# Shaping an antibody against the bacterial toxin HicA

The starting design is an antibody Fv, a pair of heavy and light variable domains, set against the strands of HicA and the loops and helices beside them.

Target sequence: MTRLPRITGKELVRVMERDGFTCIGIEGSHHIMQKMFPDKKVTVPVPVHTGKILKLRTLNGILRKARIPKEQLIKLI

Starting design: VH: EVQLQESGPGLVQPSQSLSITCTVSGFSLTRYAVHWVRQSPGKGLEWLGVIYLEGKTTYNAAFISRLSISKDNSKSQVFFKMNSLQTNDTAIYFCVRYSYGRISHQYWGQGTLVTVSA VL: DVLMTQTPLSLPVSLGDQASISCRSSQTLLDDDGDSWLEWYLQKPGQSPKLLIYKASNRASGVPDRFSGSGSGTDFTLKISRVEAADLGVYYCFQSLFNPETFGGGTKLEIK

Predicted starting complex, target first:
Amino acid sequence: MTRLPRITGKELVRVMERDGFTCIGIEGSHHIMQKMFPDKKVTVPVPVHTGKILKLRTLNGILRKARIPKEQLIKLI
Amino acid sequence: EVQLQESGPGLVQPSQSLSITCTVSGFSLTRYAVHWVRQSPGKGLEWLGVIYLEGKTTYNAAFISRLSISKDNSKSQVFFKMNSLQTNDTAIYFCVRYSYGRISHQYWGQGTLVTVSA
Amino acid sequence: DVLMTQTPLSLPVSLGDQASISCRSSQTLLDDDGDSWLEWYLQKPGQSPKLLIYKASNRASGVPDRFSGSGSGTDFTLKISRVEAADLGVYYCFQSLFNPETFGGGTKLEIK
Repeated sequence: MTRLPRITGKELVRVMERDGFTCIGIEGSHHIMQKMFPDKKVTVPVPVHTGKILKLRTLNGILRKARIPKEQLIKLI
Repeated sequence: EVQLQESGPGLVQPSQSLSITCTVSGFSLTRYAVHWVRQSPGKGLEWLGVIYLEGKTTYNAAFISRLSISKDNSKSQVFFKMNSLQTNDTAIYFCVRYSYGRISHQYWGQGTLVTVSA
Repeated sequence: DVLMTQTPLSLPVSLGDQASISCRSSQTLLDDDGDSWLEWYLQKPGQSPKLLIYKASNRASGVPDRFSGSGSGTDFTLKISRVEAADLGVYYCFQSLFNPETFGGGTKLEIK
């Protein structure tokens, strides 16, 4: 079982940027992350609270919506 | 109060460049992207492009060869430049703060009319 | 480019009537989560467009509940249950799932 790293929303935003996502806006605590895939745009809100580690369910949900495999997350940390 | 206001030249001669400044207030260009849209009798509403928080741009492919969008966050200004204008570029040009599926409001400037005429 | 086709081009009504406006996209506007990235705007004479509906069916802040959006994928409808004078103007649909983002041609809501 590959373990997910315990990261903050801010760290996840940086990983998503390295994966080709762009922050298109900040609404409340959420960074709105978007990437242009060949088939369509994908837009994923990421909660960012200073110093707070994302819950694993939230992290998994974001990775699935962002089409980012766990192995890719680990490479981009 | 969120506001966007466009300031442009009004009249431009064919083959010249268009420069429009969008001045924003009530929000930071470090938190919101700004889009450009124009409205003309011939083509209606057309999306032209966007500048994002960190300065990255995306342009409509039909305009990419002659369009440049930039900004100065400290002045709260977004700059629109389009080269090689022709008469069919006559339109009202808008800057827009979009919202992408969250609980934020969307705001449009009043628009600035640009007429391209000899 | 995604073509957005609105019908009718002009919709004459009496105040108090129900109005229905259609928008069809040349490609599905569904994202991977099943949301449709379709918006409706109203442009009143001399004004900029104003957002009414986002993600096909959600009213923007301050929009009266007599406006309702429906549809999914490629076929969308905006309904106004009781038209008021303030509702007159041109309605546009808009998609933001594909670049370039594209608008429909507009539907003018006007008095008979």

All structures and binding outcomes here come from computation, not experiment. Numbering runs sequentially along each chain, without an antibody scheme. Antibody residues are marked heavy or light, and unmarked residues belong to HicA.

Heavy Arg31, Tyr52, Leu53, Lys56 and Tyr100 line the target strand from Thr22 to Ile26. The light chain faces a basic patch, where light Asp32 forms salt bridges with Lys40 and Arg67, and light Glu101 pairs with Lys41. Each candidate is built from, and compared with, the best design so far, called the reference.

## The light-chain loops near Lys41

What happens when light Glu101Tyr replaces the CDR-L3 carboxylate paired with Lys41? The change is expected to reduce affinity sharply. Tyrosine only grazes Gln34 and Lys41, and light Leu97 loses both its packing against Lys40 and its backbone hydrogen bond with Lys41. The salt bridge probably helps hold this loop in place.

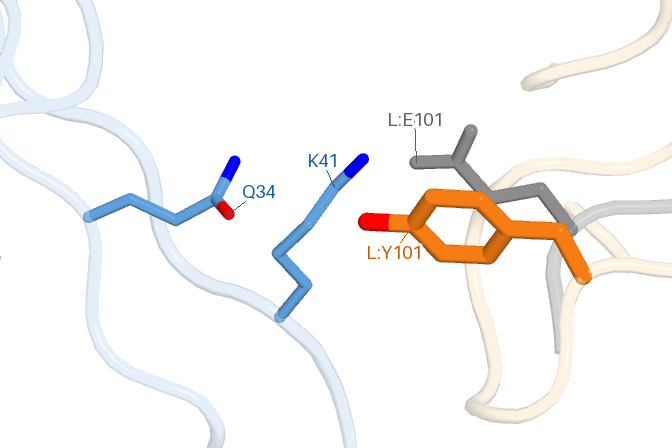
Light Glu101Tyr beside Gln34 and Lys41, with the old side chain gray, the new one orange and target residues blue. Throughout, dashed lines are the polar contacts of just the one model drawn; a bond that most other predictions lack is treated as absent in the text.

Light Asp31 in CDR-L1 only brushes Lys40, so how does light Asp31Asn fare? Affinity is expected to fall. Asparagine sits loosely by Lys40 and Lys41, and although heavy Tyr100 gains contact with Glu27, light Asn99 loses its hydrogen bond to Lys41. A negative charge may help near these lysines even without a direct salt bridge.

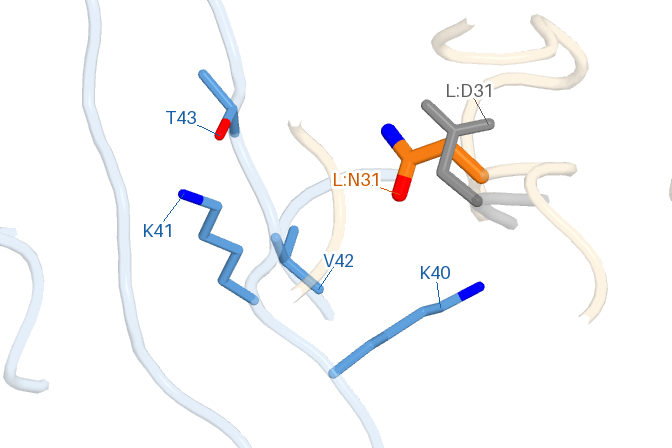
Light Asp31Asn with Lys40, Lys41, Val42 and Thr43.

## The central strands and the basic patch

What does heavy Ser99Thr do in CDR-H3, where serine just reaches Glu27? It is expected to leave affinity about the same, so the reference stands. Threonine rests against Glu27, but an extra methyl group apparently offers little beside a charged residue.

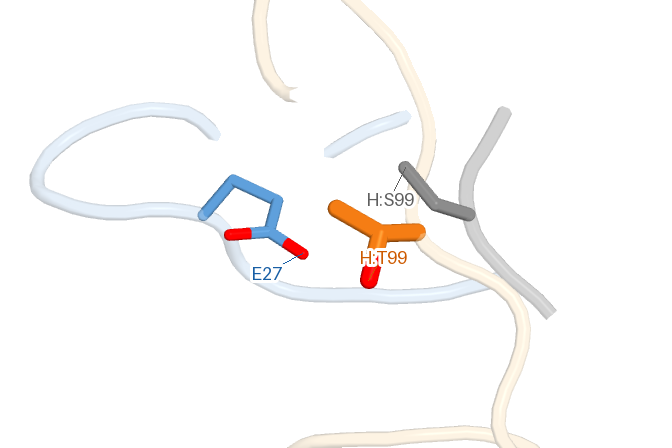
Heavy Ser99Thr next to Glu27.

Heavy Tyr100 lies against Ile24; what follows from heavy Tyr100Glu? Predicted affinity hardly moves. Glutamate hydrogen-bonds to Gln34 and forms a salt bridge with Lys41, while the Ile24 contact goes and heavy Arg102 leaves His30. The polar gains seem to offset the lost packing.

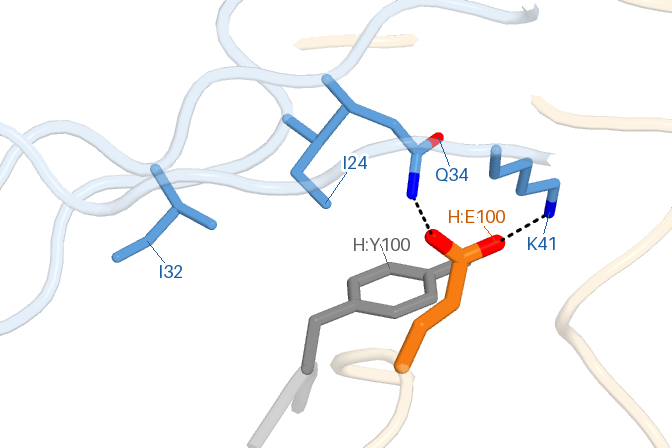
Heavy Tyr100Glu among Ile24, Ile32, Gln34 and Lys41.

Light Asp32 pairs with Lys40 and Arg67 but also lies near the like-charged Asp39, so where does light Asp32Asn leave the balance? It is expected to reduce affinity. The neutral amide keeps only faint contact with Lys40 and Arg67, suggesting that the salt bridges outweigh the repulsion.

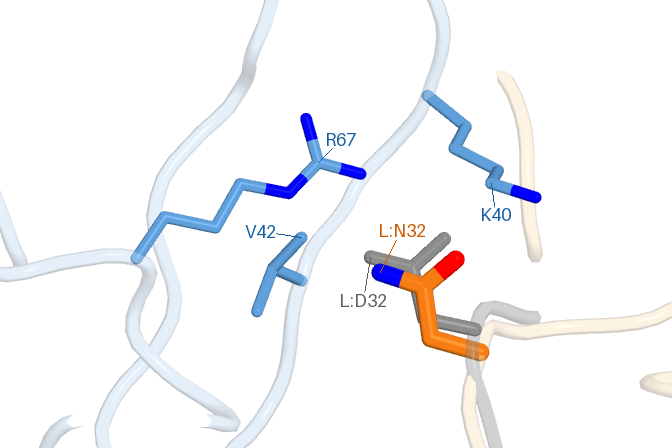
Light Asp32Asn with Lys40, Val42 and Arg67.

How does heavy Arg102His affect a CDR-H3 position that leans on His30? Expected affinity stays level. The His30 contact disappears, while the backbones of heavy His102 and Gly101 hydrogen-bond to Glu27, plausibly an even exchange.

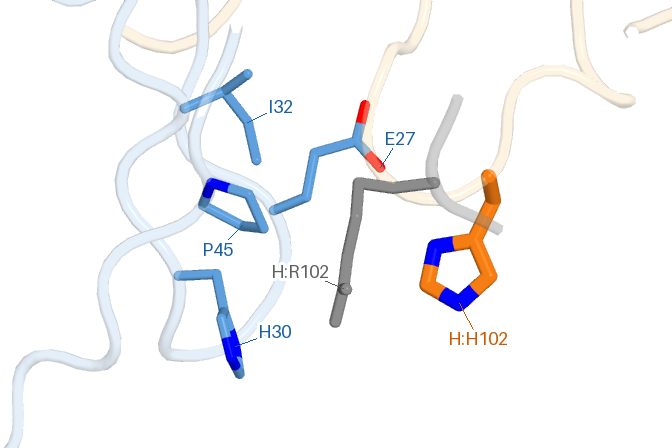
Heavy Arg102His with Glu27, His30, Ile32 and Pro45.

Heavy Leu53 in CDR-H2 covers Cys23, Ile24, Gly25 and Ile26; what comes of heavy Leu53Met? This change is expected to reduce affinity. Methionine misses Ile24 while keeping the other contacts. Branched leucine probably fits the strand more snugly than a flexible, unbranched side chain does.

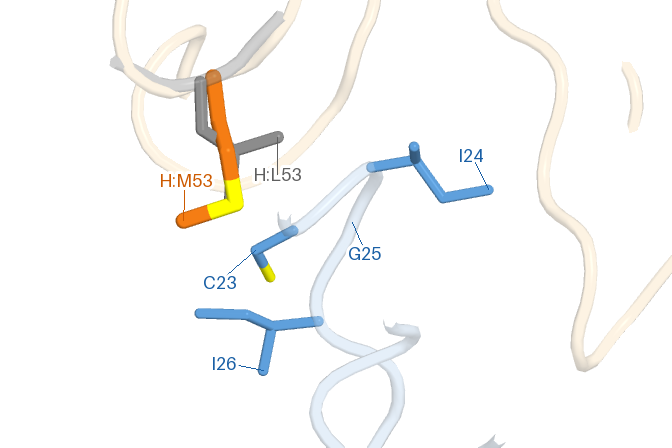
Heavy Leu53Met along Cys23, Ile24, Gly25 and Ile26.

What about heavy Arg102Pro + heavy Ser104Ile, replacing the arginine against His30 and the serine hydrogen-bonded to Glu27? No real shift in affinity is expected. Neither new residue keeps a steady hold on HicA, though heavy Tyr32 now meets Glu27. The old contacts appear dispensable, or are compensated.

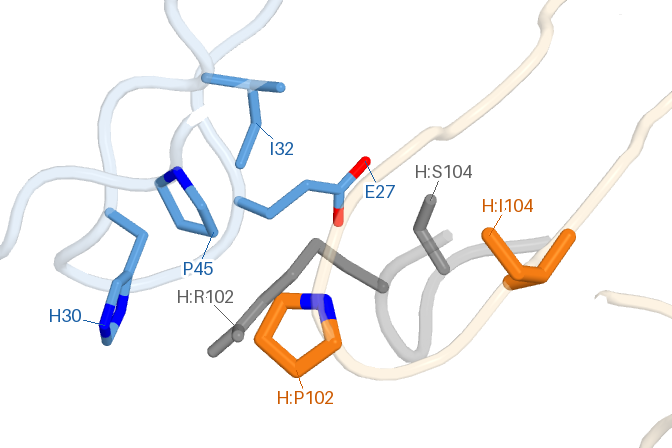
Heavy Arg102Pro + heavy Ser104Ile with Glu27, His30, Ile32 and Pro45.

Light Asp32 bridges Lys40 and Arg67, and light Phe98 rests on Lys40; how does light Asp32Glu + light Phe98Ile compare? The pair is expected to reduce affinity. The longer glutamate keeps the Arg67 salt bridge but merely presses against Lys40, isoleucine skims Asp39 and Lys41, and light Leu30 loses its backbone hydrogen bond to Lys40. A looser grip on Lys40 is the likely cause, though neither change can be blamed alone.

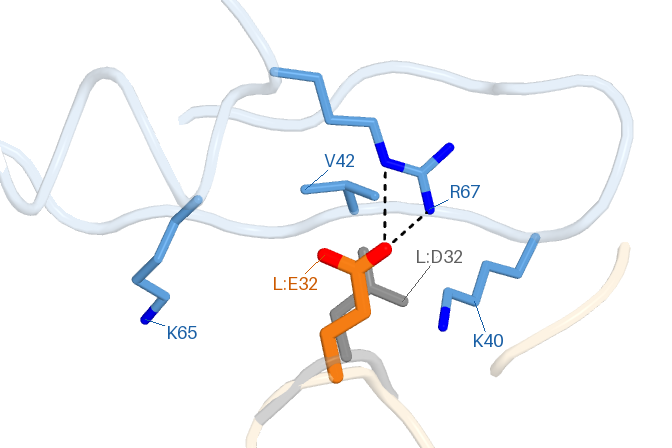
Light Asp32Glu with Lys40, Val42, Lys65 and Arg67.

## The heavy-chain loops

Heavy Glu54 in CDR-H2 has no stable target contact, so what does reversing its charge with heavy Glu54Lys do? It is expected to enhance affinity, and this candidate becomes the reference. Lysine forms a salt bridge with Glu17 on a target helix. The benefit likely comes from offering that acidic residue an opposite charge.

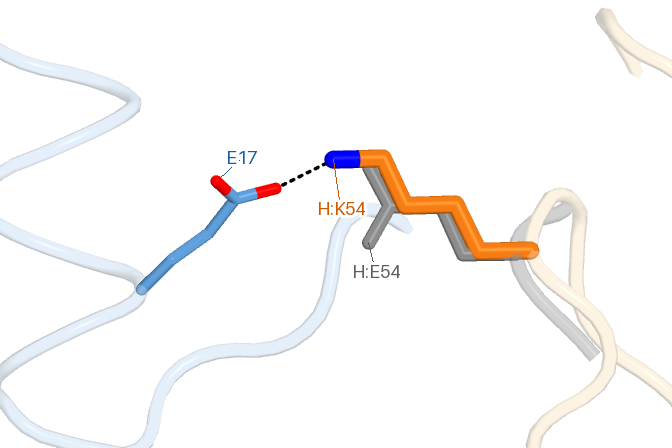
Heavy Glu54Lys beside Glu17.

Neither heavy Tyr98 nor heavy Ser104 steadily touches HicA in this reference; what results from heavy Tyr98Arg + heavy Ser104Ile? Together they are expected to enhance affinity, and both join heavy Lys54 in the reference. The new side chains also lack steady contacts, but heavy Arg31 gains hydrogen bonds to the backbone of Ile26 and Gly28, and heavy Tyr32 settles against Glu27. The effect may be indirect, with CDR-H3 repositioning CDR-H1, and cannot be assigned to either change alone.

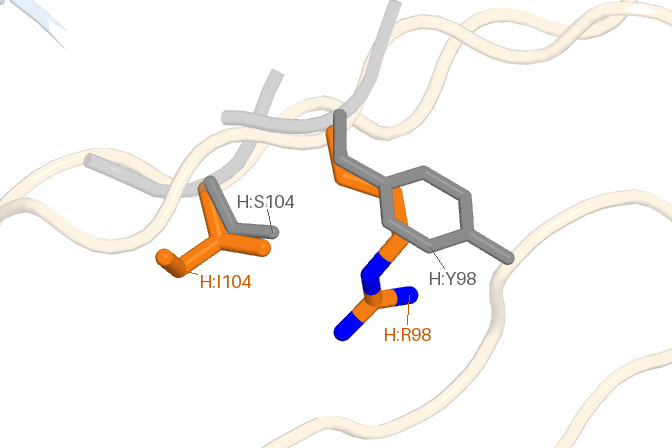
Heavy Tyr98Arg + heavy Ser104Ile, with no target residue near enough to draw.

Heavy Tyr52 covers Thr22 and Ile24, while light Asn99 touches Met36 and both touches and hydrogen-bonds to Lys41; how does heavy Tyr52Asp + light Asn99Leu fare? A large drop in affinity is expected. Aspartate hydrogen-bonds to Thr22 and still meets Ile24, but leucine retains only Met36. Heavy Ala33 gains a backbone bond with Ile24, whereas heavy Arg31 loses a hydrogen bond to Ile26 and heavy Lys56 loses its bond to Thr22. Removing the ring, releasing Lys41, or both could be responsible.

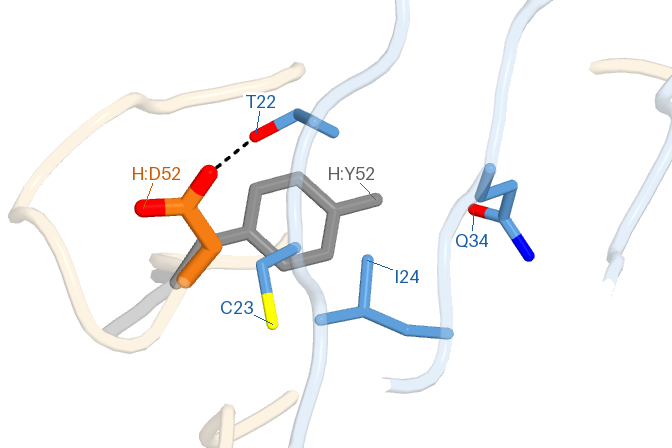
Heavy Tyr52Asp with Thr22, Cys23, Ile24 and Gln34.

What does heavy Tyr100Phe + heavy Gly101Thr do, given that the tyrosine lies on Ile24 and both backbones hydrogen-bond to Glu27? The combination is expected to reduce affinity. Phenylalanine keeps Ile24, and threonine bonds to Glu27 and touches Ile32, but the backbone bonds vanish. Heavy Arg31 also loses a bond to Ile26, heavy Tyr32 leaves Glu27, and light Asn99 loses its packing against Lys41. The loop may need glycine's flexibility, although the missing tyrosine hydroxyl could also matter.

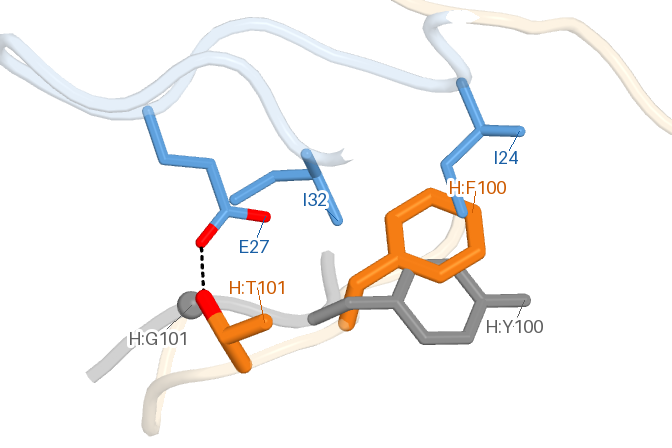
Heavy Tyr100Phe + heavy Gly101Thr with Ile24, Glu27 and Ile32.

## CDR-L3 beside Lys40

Light Phe98 rests against Lys40; what if light Phe98His makes that ring polar? Affinity is expected to hold steady, and the change is not kept. Histidine preserves the packing and adds a hydrogen bond to the Asp39 backbone, which may only repay the cost of shedding water.

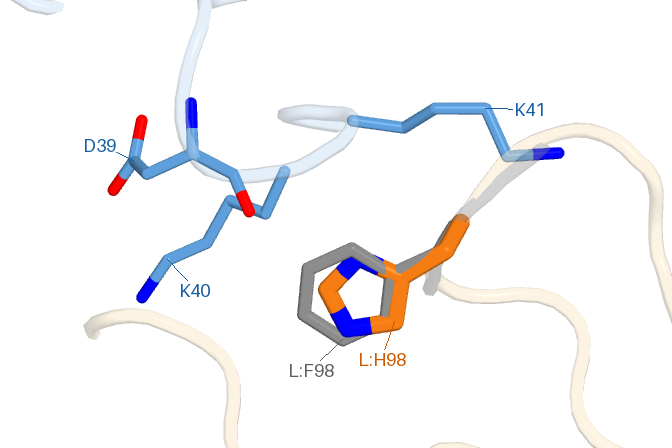
Light Phe98His with Asp39, Lys40 and Lys41.

How does light Leu97Phe affect a residue that touches Lys40 and shares a backbone hydrogen bond with Lys41? Reduced affinity is expected. Both contacts survive, but light Leu30 loses its bond to Lys40, heavy Arg31 loses a bond to Ile26, and heavy Tyr32 parts from Glu27. The bulkier ring perhaps nudges the whole Fv out of position.

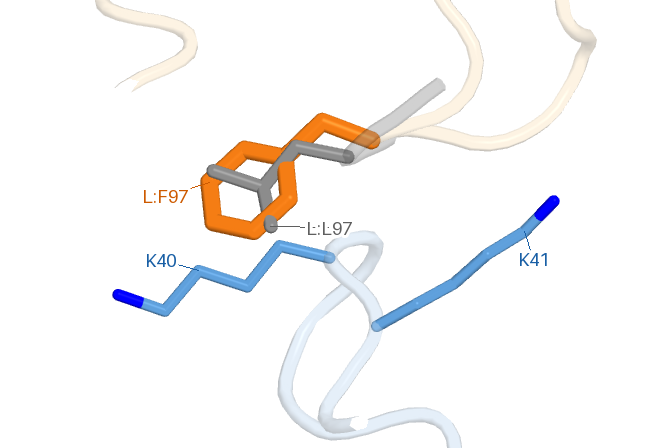
Light Leu97Phe beside Lys40 and Lys41.

What comes of heavy Val34Ile + light Phe98His, altering a valine without steady target contact and the ring against Lys40? Predicted affinity is essentially unchanged, so the reference stays. Histidine again touches Lys40 and bonds to the Asp39 backbone, while isoleucine finds no lasting contact and apparently adds little.

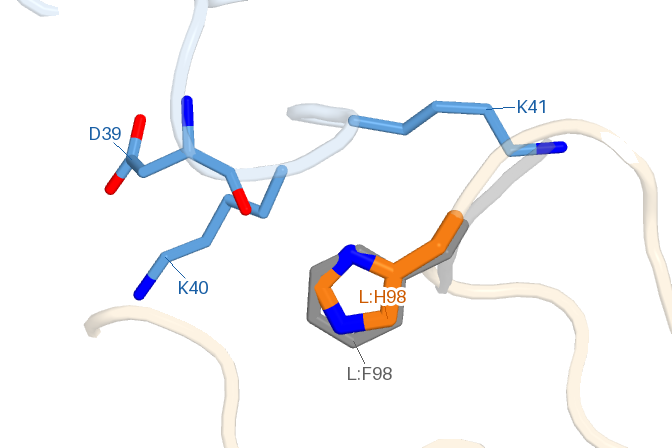
Light Phe98His from this paired candidate, with Asp39, Lys40 and Lys41.

## The whole interface

The best design carries heavy Glu54Lys + heavy Tyr98Arg + heavy Ser104Ile, which together are expected to enhance affinity over the start. Its interface is predicted with confidence.

Final design: VH: EVQLQESGPGLVQPSQSLSITCTVSGFSLTRYAVHWVRQSPGKGLEWLGVIYLKGKTTYNAAFISRLSISKDNSKSQVFFKMNSLQTNDTAIYFCVRRSYGRIIHQYWGQGTLVTVSA VL: DVLMTQTPLSLPVSLGDQASISCRSSQTLLDDDGDSWLEWYLQKPGQSPKLLIYKASNRASGVPDRFSGSGSGTDFTLKISRVEAADLGVYYCFQSLFNPETFGGGTKLEIK

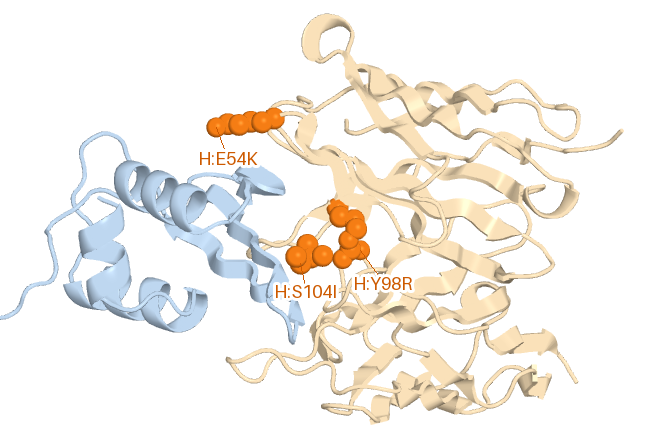
The final complex, with HicA pale blue, the antibody pale orange and side chains that differ from the start as orange spheres.

On the light chain, the predictions favor acidic residues facing HicA's basic patch: light Glu101 at Lys41, light Asp32 at Lys40 and Arg67, and light Asp31 nearby. Beside Lys40, they prefer leucine to phenylalanine at light 97 and accept phenylalanine or histidine at light 98.

On the heavy chain, they favor branched, hydrophobic heavy Leu53 on the strand around Ile24, positive heavy Lys54 opposite Glu17, and heavy Arg98 with heavy Ile104, a pair that may help heavy Arg31 bond to the target backbone. Heavy 99, 100 and 102 tolerate some variety in the starting design.

The predictions argue against neutralizing the light-chain acids. They also support keeping aromatic heavy Tyr52, polar light Asn99 and flexible heavy Gly101, though that evidence comes only from paired changes. Above all, they discourage adding a local contact at the cost of the hydrogen bonds and salt bridges around Ile26, Lys40 and Lys41.